# Reshaping a minibinder's interface with an HPt domain

The target is an HPt domain-containing protein from a Gammaproteobacteria bacterium.

Target sequence: MDSDKTGNRTMNKIFDAAIALEQAGGSEELARDLFSMLLDELAEHRQAIEAALKQVNSQSGLEPLWDPVHKLHGAIVYLGLPALRQALKAFEDQIKQDNRDQLSKSFRQLDSEINRLQESGRAILARSWY

Starting binder sequence: MSEEEVKEEVRKLAEKLWELVKDNPYVDREELKEALEELKEDPSKENFKKLQKVFRKNFSDMGAEAFKVYAEAYMLKDSLP

In silico complex, binder last:
């Protein structure tokens, strides 16, 4: 996994076509297919995380969150989505630390990036990536 | 490429993909092996679609090198019978 420790040049782009194409071995068709699949499934990913959040309470562990977070992570990891990837990692880190006070804040940031992708995703698919 | 050259290249890529994932405990190796063996035995659009379904379940855990090998095979899929 590439480091994002290259100083203050970390831009929270919704989509980075160069990363998406490199990860797909140069296959724009595959990269677009997986991106389109993600857009079709994104509401289901959100719903699974929300359902898991409703299951956890002050006396239970955060275990119900692992599966839906892992599934979303896998769906996006190779797709050139730096903003969503960063928000998901932050949410995942709060789960690992059992950090309930920060969990809501990190989820709102994750949810915000999911919304940004849903709103702009079809326009991204409609444009040239080079 | 001729159809037979495409089939042979897909066979080679399927073998390479299996070599990359066979020792990976985080993927469903049984499903992957089955789909890859079917594709090697009969390189076809239908058997590539079976691999696609298994790939979608596992790609998050396969690693970047395996993903790129799959992408090479994906570029050939429409040239399969």
């Amino acid at each position: 996994m590439d480091s994002d420790k290259t100083g203050n040049r970390t831009m929270n782009k919704i989509f980075d076509a160069a990363i998406a194409l490199e990860q797909a071995g140069g296959s724009e068709e595959l990269a677009r297919d997986l991106f389109s699949m993600l857009l079709d499934e994104l509401a289901e990913h959100r719903q699974a995380i929300e359902a898991a959040l409703k299951q956890v309470n002050s006396q239970s562990g955060l275990e119900p969150l692992w599966d839906p977070v892992h599934k979303l992570h896998g769906a996006i990891v190779y797709l050139g989505l730096p903003a969503l990837r960063q928000a998901l990692k932050a949410f995942e880190d709060q789960i690992k630390q059992d950090n309930r006070d920060q969990l809501s804040k990190s989820f709102r940031q994750l949810d915000s990036e999911i919304n940004r992708l849903q709103e702009s995703g079809r326009a991204i698919l409609a444009r040239s990536w080079y | 490429m001729s159809e037979e050259e495409v089939k042979e290249e897909v066979r080679k890529l399927a073998e390479k993909l299996w070599e990359l994932v066979k020792d990976n405990p985080y993927v469903d190796r049984e499903e992957l092996k089955e789909a890859l063996e079917e594709l090697k035995e009969d390189p076809s659009k239908e058997n590539f679609k079976k691999l696609q379904k298994v790939f979608r379940k596992n790609f998050s855990d396969m690693g970047a090198e395996a993903f790129k090998v799959y992408a090479e095979a994906y570029m050939l899929k429409d040239s399969l019978p």

All structures and outcomes here are computed predictions, not laboratory measurements.

## Helix 4 and the loop before it

Trial 1 replaces two tyrosines in the binder's helix 4, with Y70E and Y74L. This variant is predicted to engage the target far less strongly than the parent, meaning the best design so far. Both tyrosines rest on target Leu30, and Tyr74 also touches target Glu29 and hydrogen-bonds to Asp33. The variant has no reliable pose, so its contacts are unknown. Removing both rings and adding negative charge near an acidic surface could each be costly.

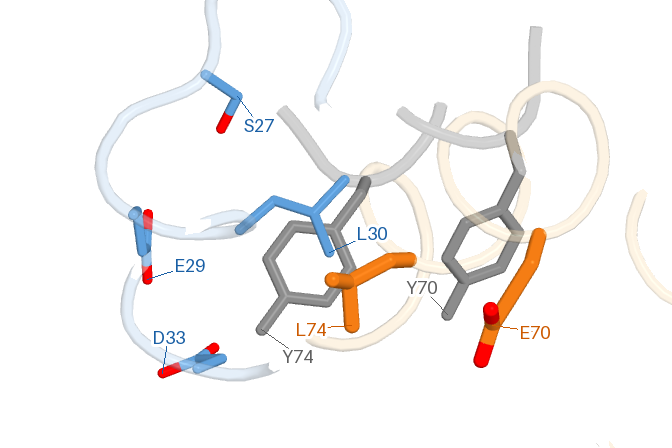
Y74L and Y70E beside target Glu29, Leu30 and Asp33, with old side chains gray, new ones orange and target residues blue. Throughout, dashed lines are the polar contacts of just the one model drawn; the text counts only contacts that most of the models share.

Trial 2 makes F67V and Y74W, and the computed result is a weaker hit than the parent. Binder Phe67 lies against target Gln23, Ala24, Leu34 and Tyr78, a spread that valine is probably too short to cover. Tryptophan may also crowd position 74, but the new placement is too uncertain to tell.

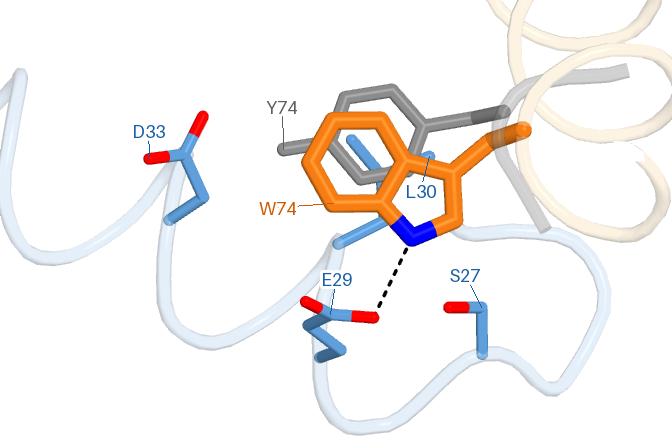
Y74W with target Ser27, Glu29, Leu30 and Asp33.

Trial 3 pairs D61N with Y74F. Interaction with the target is predicted to be favored, and this variant becomes the parent. Binder Phe74 keeps the packing on target Glu29 and Leu30 but gives up the hydrogen bond to Asp33. In the loop, binder Asp61 bonded to target His70, whereas Asn61 has no steady partner here. The contacts do not explain the gain, though they suggest that neither bond is essential.

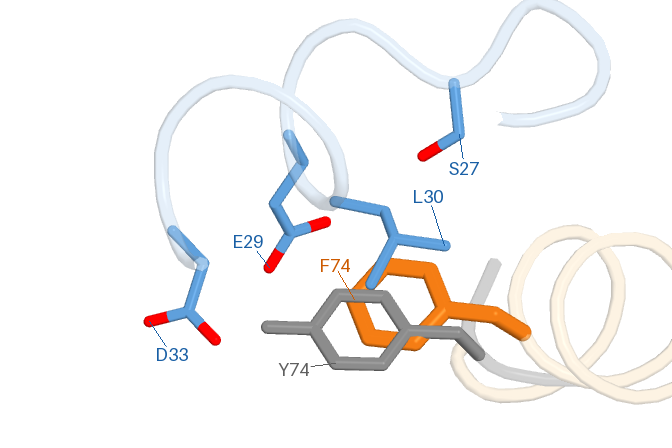
Y74F with target Ser27, Glu29, Leu30 and Asp33.

## Around target Asp33 and Met37

Trial 4 swaps in R56K, F59I and M75V, which are expected to make a much stronger binder. All three are carried forward. Lys56, in binder helix 3, preserves arginine's salt bridge to target Asp33 and its packing on Met37. In the loop, Phe59 touched target Leu34, Met37 and Ala75, while Ile59 touches only Met37. Binder Val75 just grazes target Ser27, where methionine lay against Gly26 and Ser27.

Elsewhere, binder Tyr70 eases off target Leu30, and binder Ser60 now packs on target Lys71 and hydrogen-bonds to its backbone. Smaller side chains may let the loop seat better, but no single replacement can be credited.

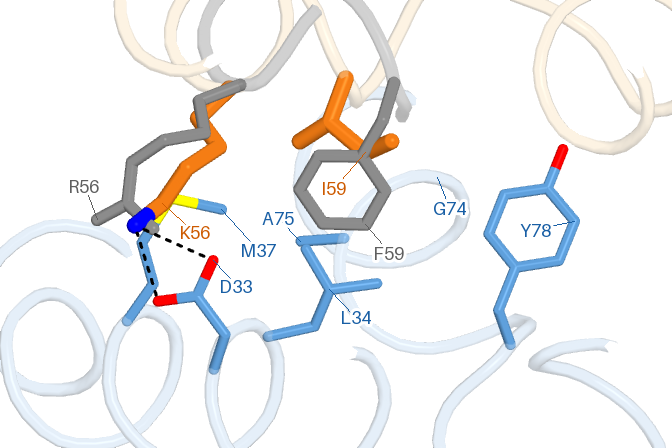
F59I and R56K with target Asp33, Leu34, Met37, Ala75 and Tyr78.

Trial 5 combines I59Y, S60W and K77N. The binder bearing them is predicted to stick far worse than the parent, and it finds no dependable pose. Two large rings enter the loop, where binder Ile59 met target Met37 and Ser60 fitted against target Lys71 and Gly74, so crowding is plausible. Neutral asparagine also cannot reproduce binder Lys77's salt bridge to target Glu29.

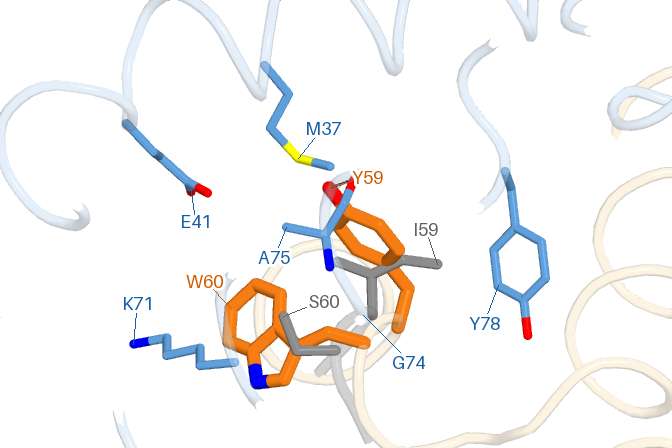
S60W and I59Y with target Met37, Lys71, Gly74, Ala75 and Tyr78.

## The surfaces near target Tyr78 and Gly74

Trial 6 introduces A64H and F67E in helix 4. This variant is modelled as engaging the target far less strongly than the parent. Binder Ala64 makes a backbone hydrogen bond to target Tyr78, and Phe67 covers target Leu34 and Tyr78. No trustworthy arrangement emerges for the variant. Burying glutamate on this hydrophobic patch would strip water from its charge, a likely penalty, and histidine adds bulk nearby.

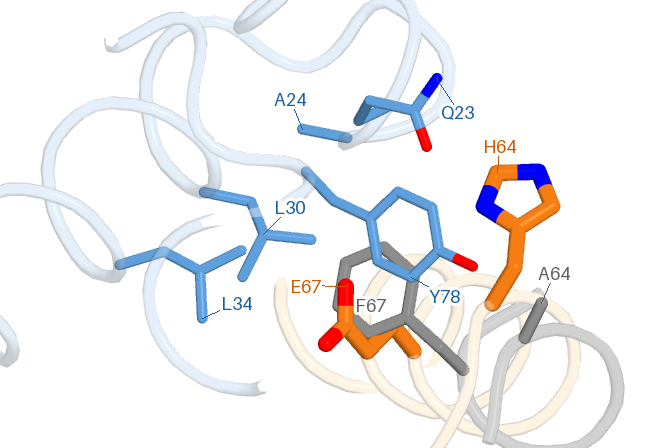
F67E and A64H with target Gln23, Ala24, Leu30, Leu34 and Tyr78.

Trial 7, with S60N and F74A, gives a much weaker predicted hit than the parent. Alanine removes the binder ring lying on target Glu29 and Leu30, while asparagine enlarges the serine tucked against target Lys71 and Gly74. One change could leave a gap and the other cause a clash, but the pose is too uncertain to show either.

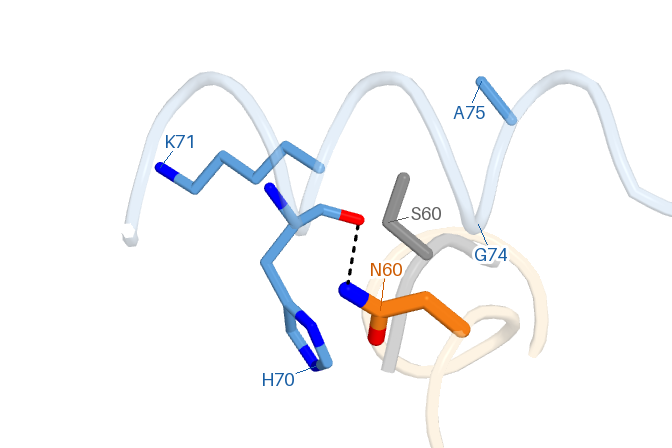
S60N with target His70, Lys71, Gly74 and Ala75.

Trial 8 changes the same positions with S60V and F74Y, and interaction is predicted to be strongly disfavored. Binder Val60 still packs on target Lys71 and Gly74, but it lacks a hydroxyl, and the hydrogen bond to the Lys71 backbone disappears. Binder Tyr74 touches target Glu29 and Leu30 just as phenylalanine does. The lost bond is the visible difference, although tyrosine may share the blame.

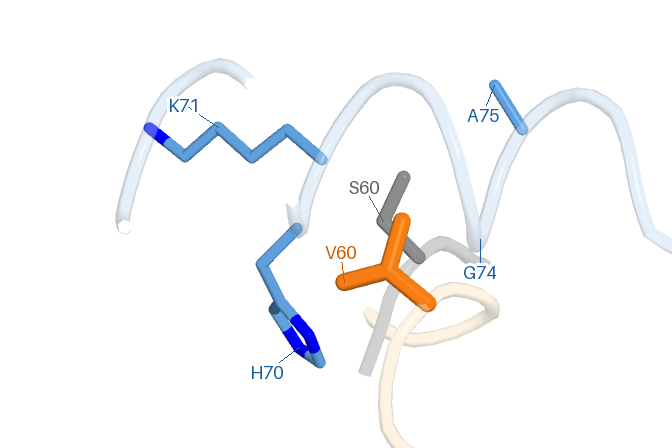
S60V with target His70, Lys71, Gly74 and Ala75.

Trial 9 swaps in N61H and F67L, which are expected to leave a much weaker binder. In the current parent, binder Asn61 does hydrogen-bond to target His70, and histidine loses that link. Binder Leu67 reaches target Tyr78 but no longer Leu34, and binder Gly63 loses its backbone bond to Tyr78. New packing by binder Ile59 on target Leu34 and binder Tyr70 on target Leu30 apparently cannot compensate.

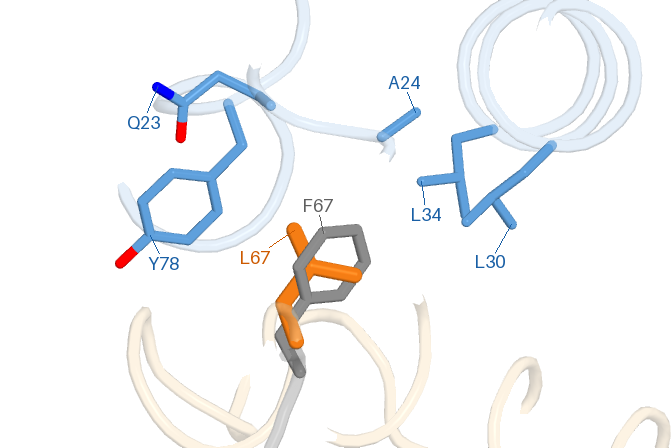
F67L with target Gln23, Ala24, Leu30, Leu34 and Tyr78.

Trial 10 makes A64I and F67I. This binder is predicted to stick far worse than the parent, with no well-defined placement. Isoleucine is hydrophobic, but it branches close to the backbone and lacks a flat face. It may be too bulky at binder position 64, next to target Tyr78, and the wrong shape at 67 to span target Leu34 and Tyr78.

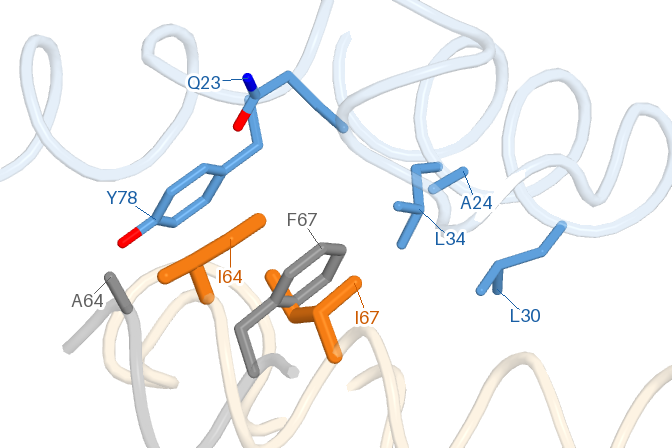
F67I and A64I with target Gln23, Ala24, Leu30, Leu34 and Tyr78.

Trial 11 joins F67V with Y70F, and the variant is computed to engage the target far less strongly than the parent. Binder Phe70 packs on target Leu30, which tyrosine only brushed. Val67, however, keeps target Tyr78 and loses Leu34, as leucine did. The binder loop also loses its hydrogen bonds from Ser60 to target Lys71 and from Asn61 to target His70. The ring at 67 may therefore help position the loop.

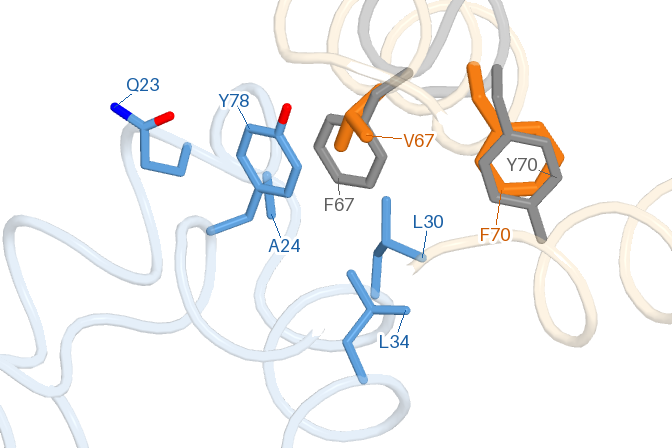
F67V and Y70F with target Gln23, Ala24, Leu30, Leu34 and Tyr78.

Trial 12, with E31A and S60E, yields a weaker predicted hit than the parent. Position 31, in binder helix 2, has no steady target contact before or after. Binder Glu60 packs on target Gly74 and Ala75, but loses serine's contacts with Lys71 and brings its charge close to target Glu41. Binder Ile59 leaves target Met37, while Phe67 gains target Ala24. Charge repulsion and the missing hydrogen bond are plausible causes.

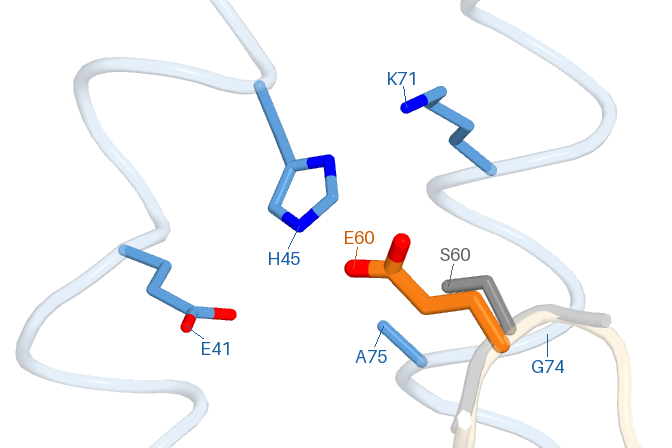
S60E with target Glu41, His45, Lys71, Gly74 and Ala75.

## Around target Leu30 and Glu29

Trial 13 introduces N47S and A71V. Interaction is predicted to be favored, and both replacements pass into the new parent. Position 47, in binder helix 3, makes no lasting target contact with either side chain. In helix 4, Ala71 hardly reaches target Ala24 and Leu30, whereas Val71 packs against both. Binder Ile59 also shifts from target Met37 to Leu34. Filling a small hydrophobic gap is the likeliest explanation, although valine is not tested alone.

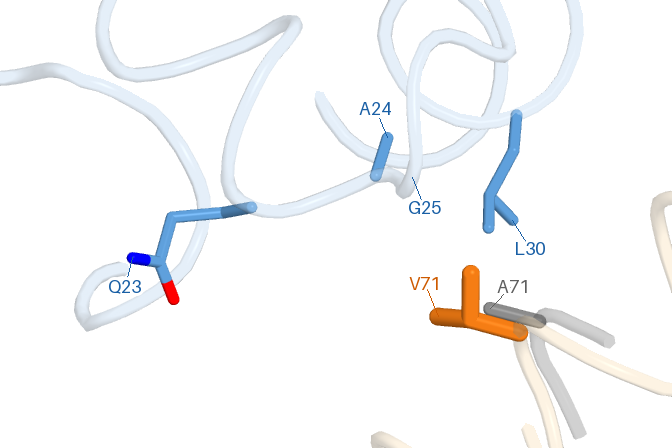
A71V with target Gln23, Ala24, Gly25 and Leu30.

Trial 14 restores two starting residues with K56R and F74Y, which are expected to leave a weaker binder than the parent. Binder Arg56 retains the salt bridge to target Asp33 and the packing on Met37. Binder Tyr74 retains target Glu29 and Leu30, without recovering its original bond to Asp33. These contacts do not account for the decline, but both returns to tyrosine at 74 have now accompanied a loss.

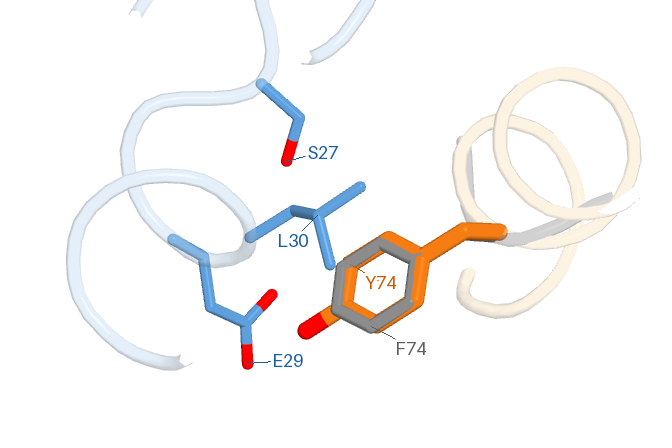
F74Y with target Ser27, Glu29 and Leu30.

Trial 15 enlarges two helix 4 residues with Y70W and K77R. This binder is predicted to stick worse than the parent. Trp70 packs on target Leu30, which tyrosine scarcely reaches, and Arg77 keeps the salt bridge to target Glu29. Binder Gln52 even gains a hydrogen bond to target Asp33. The loss has no evident cause in the contacts, a reminder that added contact need not improve a design.

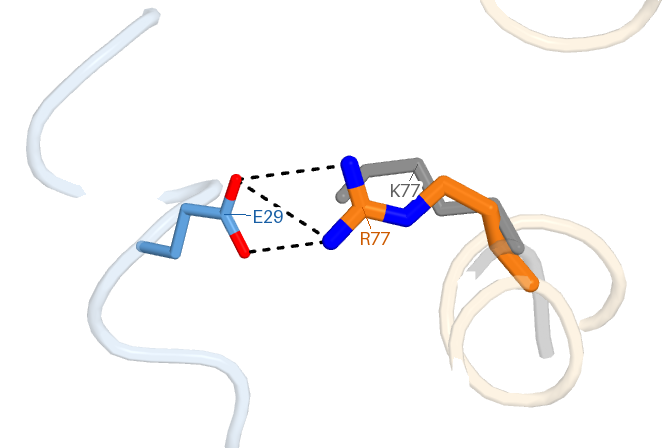
K77R with target Glu29.

## The binder loop

Trial 16 makes I59W and N61D, and the variant is modelled as engaging the target far less strongly than the parent. Where binder Ile59 touches only target Leu34, tryptophan spreads across Leu34, Met37, Ala75 and Tyr78. Binder Asp61 trades the hydrogen bond to target His70 for a salt bridge to Lys71, and binder Phe55 gains target Leu34.

Meanwhile, binder Lys56 loses its salt bridge to target Asp33, and Ser60 loses both its bond and its packing with target Lys71. The large ring may push its neighbors out of position, though aspartate could also contribute.

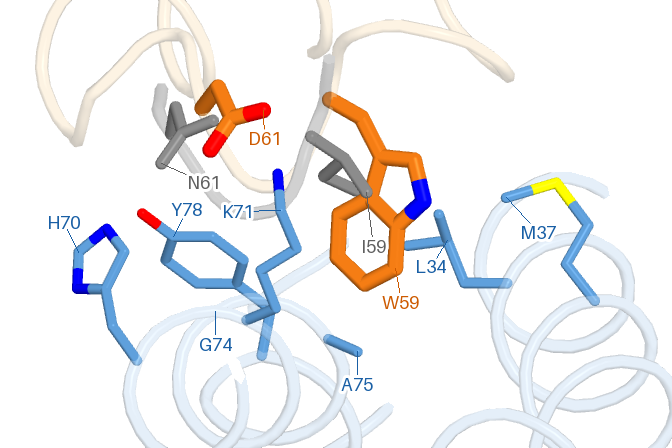
I59W and N61D with target Leu34, Met37, His70, Lys71, Ala75 and Tyr78.

## The target-facing side of helix 4

Trial 17, with F67Y and D78E, gives a stronger predicted hit and becomes the parent. Binder Tyr67 keeps the ring on target Leu34 and Tyr78, adds packing on Gln23 and hydrogen-bonds to the Gln23 backbone. Binder Glu78, like aspartate before it, sits near the like charge of target Glu29. Binder Gln52 gains a bond to target Asp33. Tyrosine seems the likelier contributor, since it preserves the aromatic fit and finds a partner for its hydroxyl.

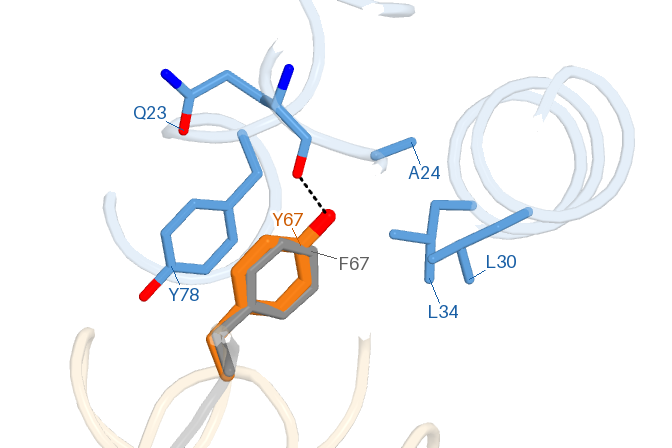
F67Y with target Gln23, Ala24, Leu30, Leu34 and Tyr78.

Trial 18 combines A64M, V75L and E78M. Predicted interaction is essentially unaffected, so the parent is retained. Binder Met64 makes a backbone hydrogen bond to target Tyr78, which alanine only skims in this parent. Leu75, like valine, just brushes target Ala24, Gly25 and Ser27. Binder Met78 removes the like charge near target Glu29, while binder Gln52 loses its bond to target Asp33. These changes may be individually small or may cancel.

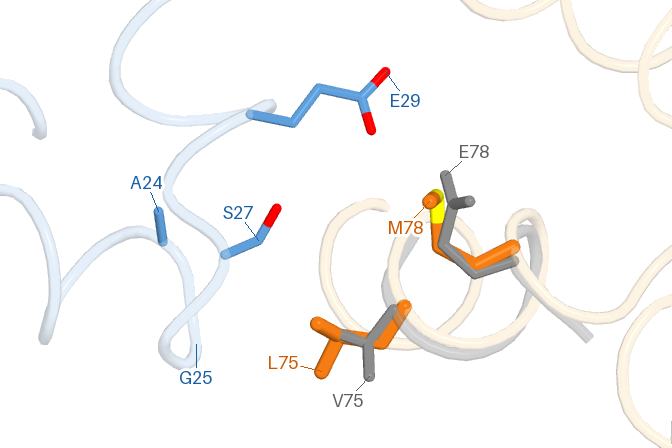
V75L and E78M with target Ala24, Gly25, Ser27 and Glu29.

Trial 19 swaps in Y67L and F74K, which are expected to leave a much weaker binder, and no convincing pose results. Leucine removes the ring on target Leu34 and Tyr78, along with the hydroxyl available to Gln23. Lysine could in principle pair with target Glu29, but is probably a poor substitute for a ring against Leu30.

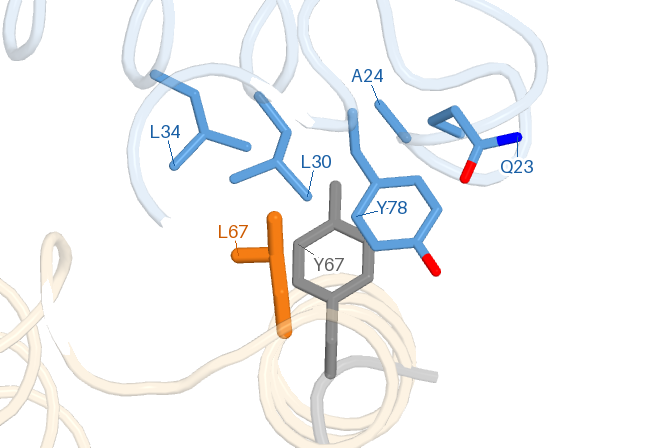
Y67L with target Gln23, Ala24, Leu30, Leu34 and Tyr78.

## What the predictions favor on this target

The best design comes from trial 17. It carries N47S, R56K, F59I, D61N, F67Y, A71V, Y74F, M75V and D78E, has a confidently modelled interface, and is predicted to bind far better than the starting design.

Final binder sequence: MSEEEVKEEVRKLAEKLWELVKDNPYVDREELKEALEELKEDPSKESFKKLQKVFKKNISNMGAEAYKVYVEAFVLKESLP

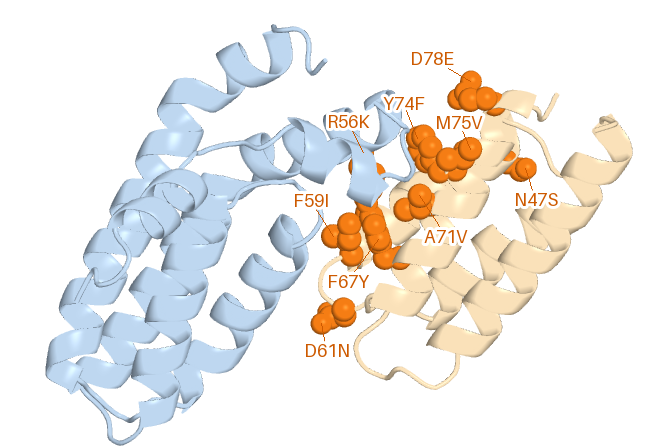
The final complex, with the target pale blue, the binder pale orange and side chains that differ from the start as orange spheres.

The predictions favor a hydrophobic face on binder helix 4: an aromatic ring at 67 over target Leu34 and Tyr78, valine at 71 against target Ala24 and Leu30, and phenylalanine at 74 on target Glu29 and Leu30. Tyrosine suits position 67, where the target's Gln23 backbone offers a hydrogen bond.

In the binder loop, they favor compact residues: Ile59 on target Leu34, Ser60 hydrogen-bonding to the target backbone around Lys71, and Asn61 bonding to target His70. The target's acidic residues are met by binder Lys56 and Gln52 at Asp33, and by Lys77 at Glu29. Binder positions 75 and 78 appear more tolerant.

Because the replacements come in groups, each preference remains an inference. The predictions argue against aliphatic or charged residues at binder positions 67 and 74, large rings at 59, and larger side chains at 60, including an acid near target Glu41. They also discourage adding bulk merely to touch more of the target, especially when it costs neighboring hydrogen bonds and salt bridges.